The target is 6-carboxy-5,6,7,8-tetrahydropterin synthase from Vibrio, possibly a single domain of the enzyme. The site combines helix surfaces with neighboring strands and loops, and the binder is a nanobody of 113 residues.

Target sequence: MKTAMYIDDLTAIDFSVYDGTDIKGDSISLSVMVTGEENETGMISDFGKIKPKLKFICDEEVDHRLVCDSRYLTVDNDRSAGEFPVSGGIIHAQGPSVMFCAIPMVSEDYVADIKHYLITKFCQAMPEFEFEIELTRSTTASFQYNHGLKLHDGNCQRIIHGHSSDLEIQINGQTCPKHHDWMAANLNGKHFFNANDVAVGEERTTVRYSASQGDFEVQIPNQLVEIVQGEPSIENISKHIAVLVKDLNPDAHSVRVKVSEGLSKGAVTLA

Starting nanobody: DVQLQASGGGSVQAGGSLRLSCVASQNIVIFKSMGWYRQVPGSQRERVALIAPDYIDYAGSVEGRFTISRDNAKNSIYLQMNNLKPEDSAVYYCRALLYREYWGQGTQVTVSS

Numbering runs sequentially along each chain, with no antibody scheme. Residues numbered above 113 are the target's here, and all others are the nanobody's. Every structure is predicted, and every verdict on binding is calculated from those models rather than measured.

At the start, the nanobody's CDR1 lies against the target's V200, N222 and Q223, with K32 forming a salt bridge to E226. CDR2 rests on W182, while CDR3 reaches I227. The target's D247 meets S33, R47, R95 and L97. Each mutant is built on the baseline, the best design so far, and compared with it.

What does I30L+E101P do to the starting design?

Prediction: The mutant ranks higher and becomes the baseline. In CDR1, L30 keeps isoleucine's contacts with the target's V200 and N222 and adds V225 and I227, while L97 gains L244. Position 101 in CDR3 has no stable contact before or after. Leucine may fit the largely nonpolar patch better, but the two replacements are not tested separately.

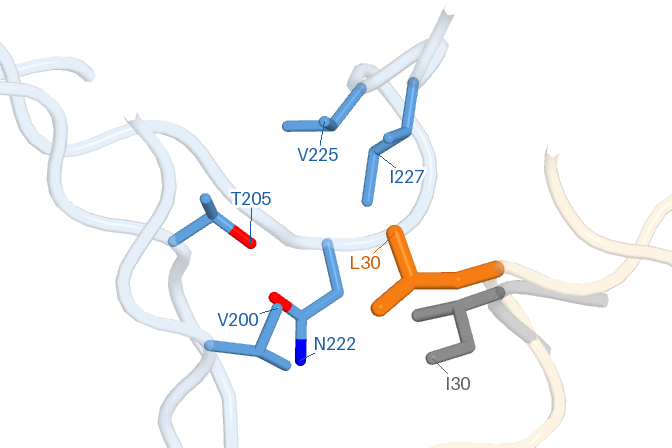
I30L beside the target's V200, T205, N222, V225 and I227, with the old side chain gray, the new one orange and target residues blue. These views use one predicted model apiece and draw its polar contacts as dashes; the text goes by what most predictions agree on, which may be fewer bonds.

How does R95Q, in CDR3, compare?

Prediction: Computed binding goes down, so the baseline stays. Arginine forms a salt bridge with the target's D247, whereas neutral glutamine offers only a hydrogen bond. S33 and R47 also lose their hydrogen bonds to D247, and Y55 leaves L248. The charge pair seems to steady the surrounding contacts.

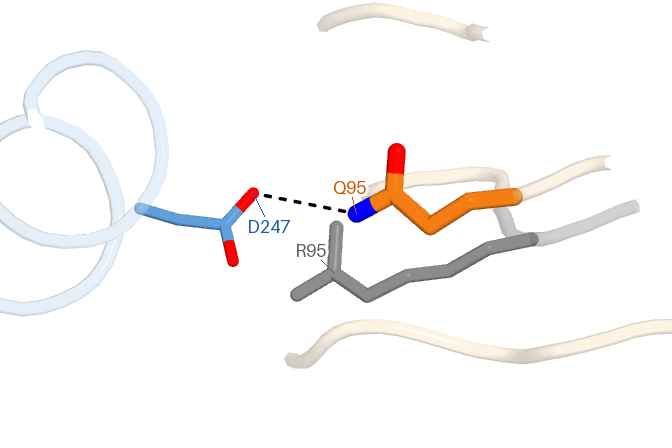
R95Q and the target's D247.

What follows from L50V+Y99F?

Prediction: The pair is expected to hurt and is dropped. In CDR2, L50 grazes the target's D247 and L248, while the shorter valine makes no lasting contact. In CDR3, F99 keeps tyrosine's packing on A195, I227, V228 and Q229. S33 loses its hydrogen bond to D247. Either the smaller side chain or the missing hydroxyl could be responsible.

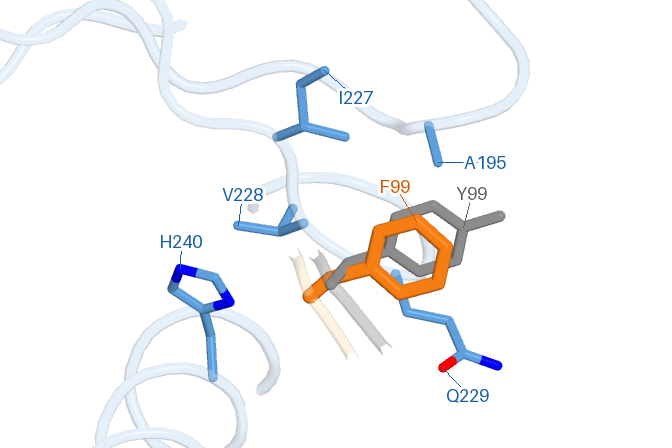
Y99F with the target's A195, I227, V228, Q229 and H240.

Where does D54G+L98I rank?

Prediction: It ranks higher, and both replacements are carried forward. Glycine gives up aspartate's faint contact with the target's W182, and neighboring Y55 gains packing on K178. In CDR3, I98 rests on I227 just as leucine does. A more flexible CDR2 or a better nonpolar fit at 98 might help, but this mutant cannot distinguish them.

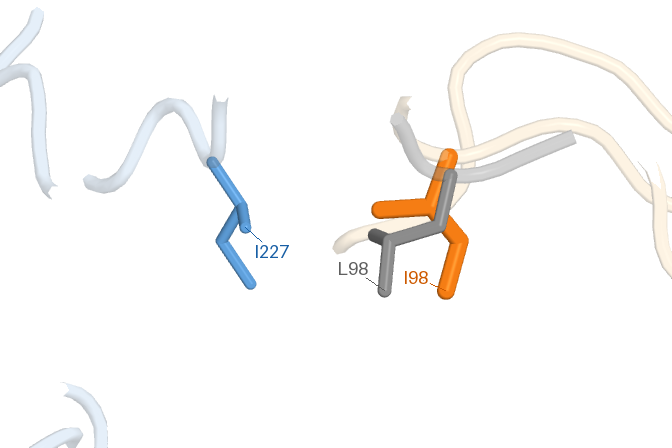
L98I against the target's I227.

What is the effect of L30K+L97I?

Prediction: Predicted affinity is far lower, and neither replacement is kept. K30 has no stable contact where leucine covers the target's V200, N222 and V225. V29 loses N222 and Q223, although F31 picks up Q223. I97 stays on D247 but trades L244 for V243. A charged lysine plausibly suits the nonpolar patch poorly, though the altered branching at 97 may also contribute.

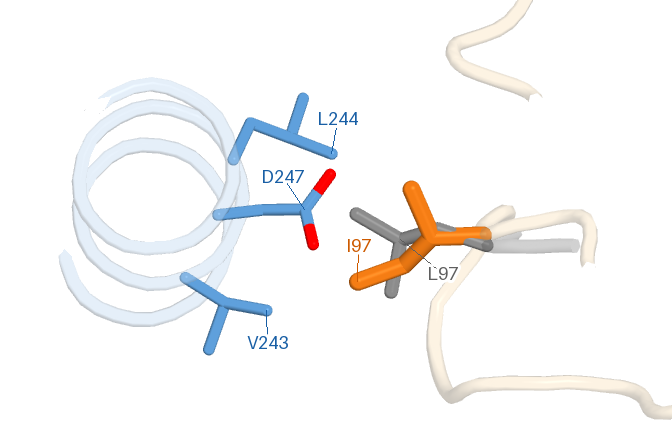
L97I near the target's V243, L244 and D247.

How does L97P fare?

Prediction: It is strongly disfavored by the calculation and set aside. Leucine packs against L244 and D247 on a target helix. With proline, the complex cannot be modelled reliably, so no new contacts can be described. Proline has less reach and restricts the backbone, either of which could unsettle CDR3.

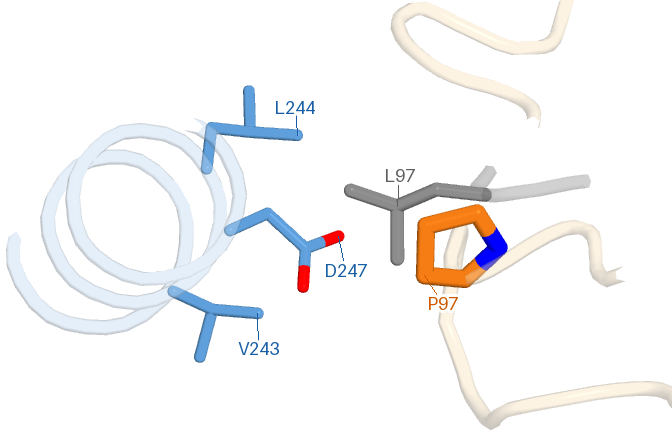
L97P with the target's V243, L244 and D247.

What happens with S33Y+L97N?

Prediction: Computed binding falls sharply, leaving the baseline in place. In CDR1, tyrosine exchanges serine's hydrogen bond to the target's D247 for packing on L244 and L248. N97 still touches L244 and hydrogen-bonds to D247. L30 picks up I227, while framework residue R47 leaves P250 and moves its hydrogen bond from the backbone of D247 to that of L248. The new contacts apparently do not make up for a bulky ring replacing serine and a polar group replacing leucine.

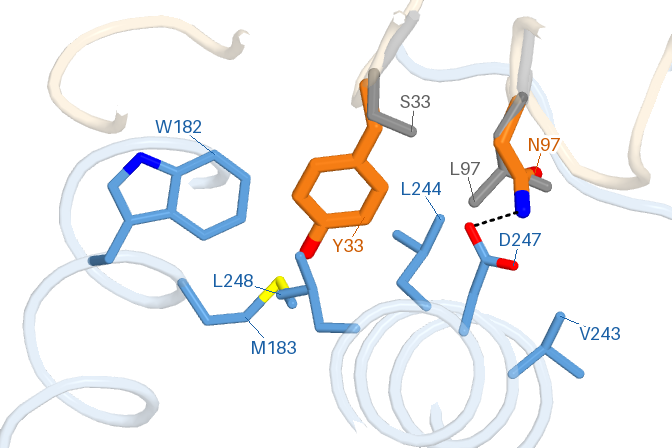
S33Y+L97N among the target's W182, M183, V243, L244, D247 and L248.

How does the calculation treat L50G?

Prediction: The mutant ranks much lower and is discarded. Glycine loses leucine's light contact with the target's D247 and L248, and R47 comes off P250. So little direct contact hardly explains so large a drop. Since valine also appears in a lower-ranked mutant, leucine's bulk may support the nanobody's own binding surface.

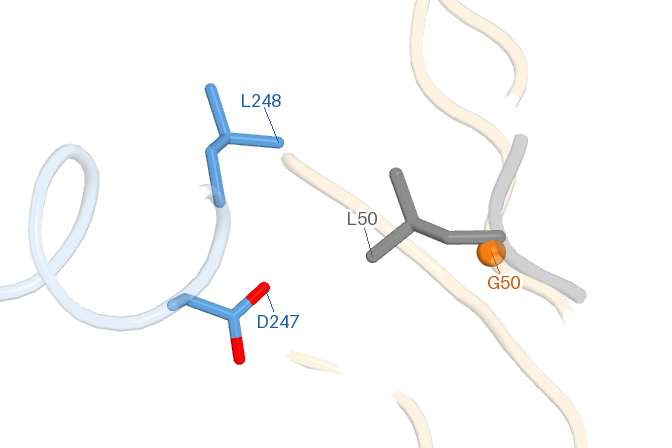
L50G near the target's D247 and L248.

What comes of Y55F+I98P?

Prediction: Predicted affinity is lower, so the baseline holds. F55 in CDR2 retains packing on the target's K178 and L248. P98 only brushes I227, H240 and L244, where isoleucine sits against I227. L30, L50 and L97 gain contacts with I227, L248 and V243, respectively, but K32 loses its packing on E226. Proline's looser fit is a plausible cause, although the lost hydroxyl at 55 cannot be excluded.

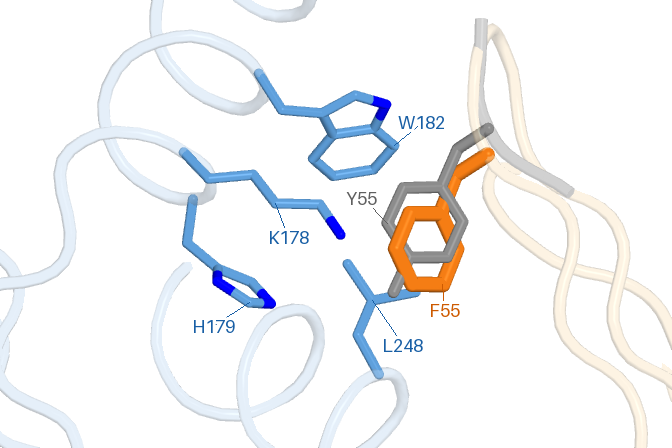
Y55F with the target's K178, H179, W182 and L248.

How does V29L+R95Q compare with the baseline?

Prediction: It is expected to hurt considerably and is not kept. In CDR1, L29 holds the target's Q223 but loses valine's contact with N222. Q95 gives up the salt bridge and now scarcely reaches D247. This agrees with the result for R95Q alone. The larger drop may involve L29, but the baseline has changed in between.

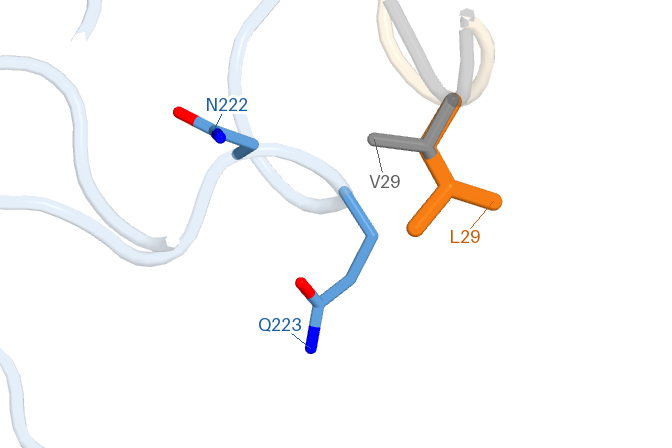
V29L beside the target's N222 and Q223.

What does F31V+I98L do?

Prediction: The calculation disfavors it, and the baseline is unchanged. Neither phenylalanine nor valine at 31 in CDR1 makes a stable target contact, and both residues at 98 lie against the target's I227. These contacts leave the decline unexplained. It is consistent with a preference for isoleucine at 98, but valine could equally be the cause.

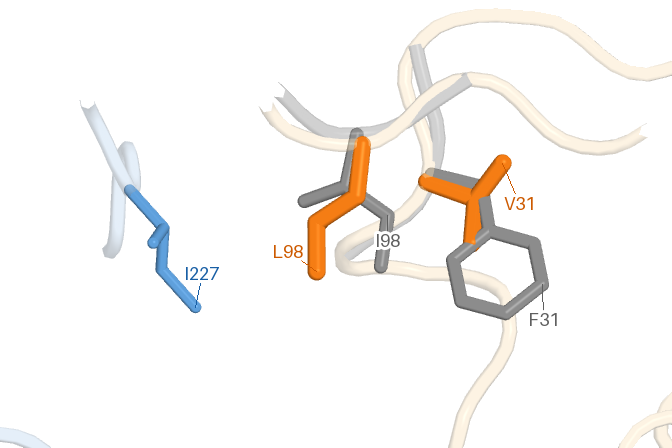
F31V+I98L, with the target's I227.

What is the outcome of F31S?

Prediction: Computed binding goes up, and this mutant becomes the baseline. Serine lightly touches the target's N186, N222 and Q223, where phenylalanine has no stable contact. CDR1 also rearranges. Q26 gains packing on G201 and E202, N27's hydrogen bond to the E202 backbone becomes a backbone-to-backbone bond, and V29 leaves N222 and Q223. A small polar residue may let the loop settle differently. Smaller size alone may not suffice, given the mutant containing V31.

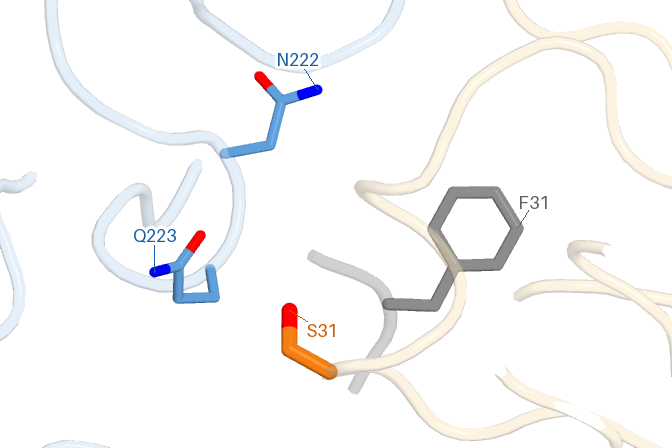
F31S near the target's N222 and Q223, with the old binder laid onto the new pose.

Where does N27K+S33T land?

Prediction: It ranks far lower and is dropped. K27 forms a salt bridge with the target's E203 but loses asparagine's hydrogen bonds to N222 and the E202 backbone. Q26 comes off G201 and E202. T33 only skims D247 instead of hydrogen-bonding to it, while L97 gains V243. One new charge pair seems a poor exchange for these hydrogen bonds, though the cost cannot be divided between the replacements.

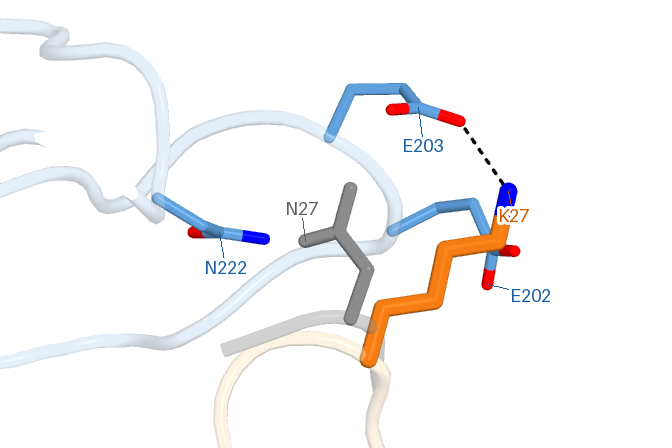
N27K with the target's E202, E203 and N222.

What does Y55H change?

Prediction: Predicted affinity is about the same, and the baseline keeps tyrosine. Y55 packs on the target's W182 and L248, whereas the smaller, more polar histidine ring only grazes them. Close packing at this position therefore appears to matter little.

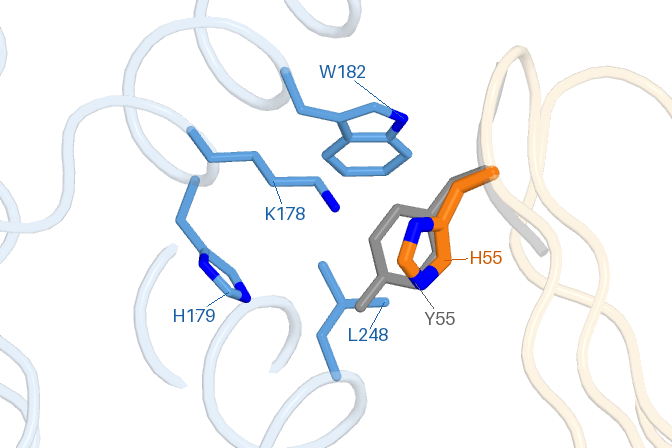
Y55H with the target's K178, H179, W182 and L248.

The best design overall carries I30L+F31S+D54G+L98I+E101P. It ranks far higher than the start, and its interface is modelled with confidence.

Final nanobody: DVQLQASGGGSVQAGGSLRLSCVASQNIVLSKSMGWYRQVPGSQRERVALIAPGYIDYAGSVEGRFTISRDNAKNSIYLQMNNLKPEDSAVYYCRALIYRPYWGQGTQVTVSS

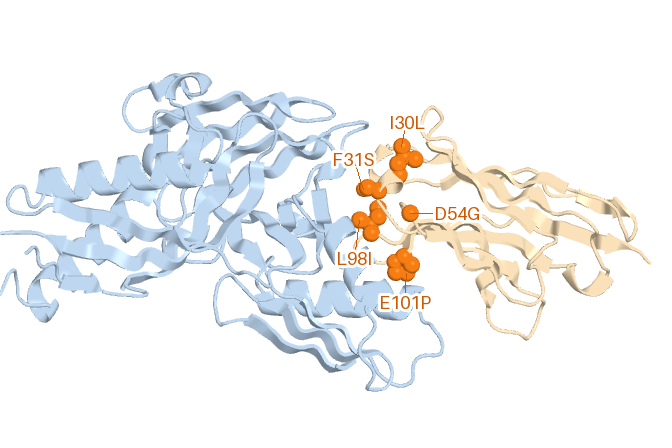
The final complex, with the target pale blue, the binder pale orange and side chains that differ from the start as orange spheres.

The predictions favor a binder that surrounds the target's D247, with positively charged R95 for the salt bridge, small S33 for a hydrogen bond and R47 reaching the backbone. Beside them, they favor nonpolar L97 against L244 and a full-sized leucine at 50. On the target's strands, I98 and aromatic Y99 cover I227 and its surroundings, while K32 pairs with E226. A52 and P53 meet W182, and position 55 accepts tyrosine or histidine.

In CDR1, the predictions favor small, polar S31, with Q26 and N27 along the target's V200 to E203 loop. In the final model it is I28, rather than L30, that covers V200, N222 and I227.

The clearest things to avoid are glutamine at 95, proline at 97 and glycine at 50, each disfavored on its own. Lysine at 27 or 30, larger residues at 29 or 33, isoleucine or asparagine at 97 and proline at 98 also look unpromising, though they appear only in paired replacements.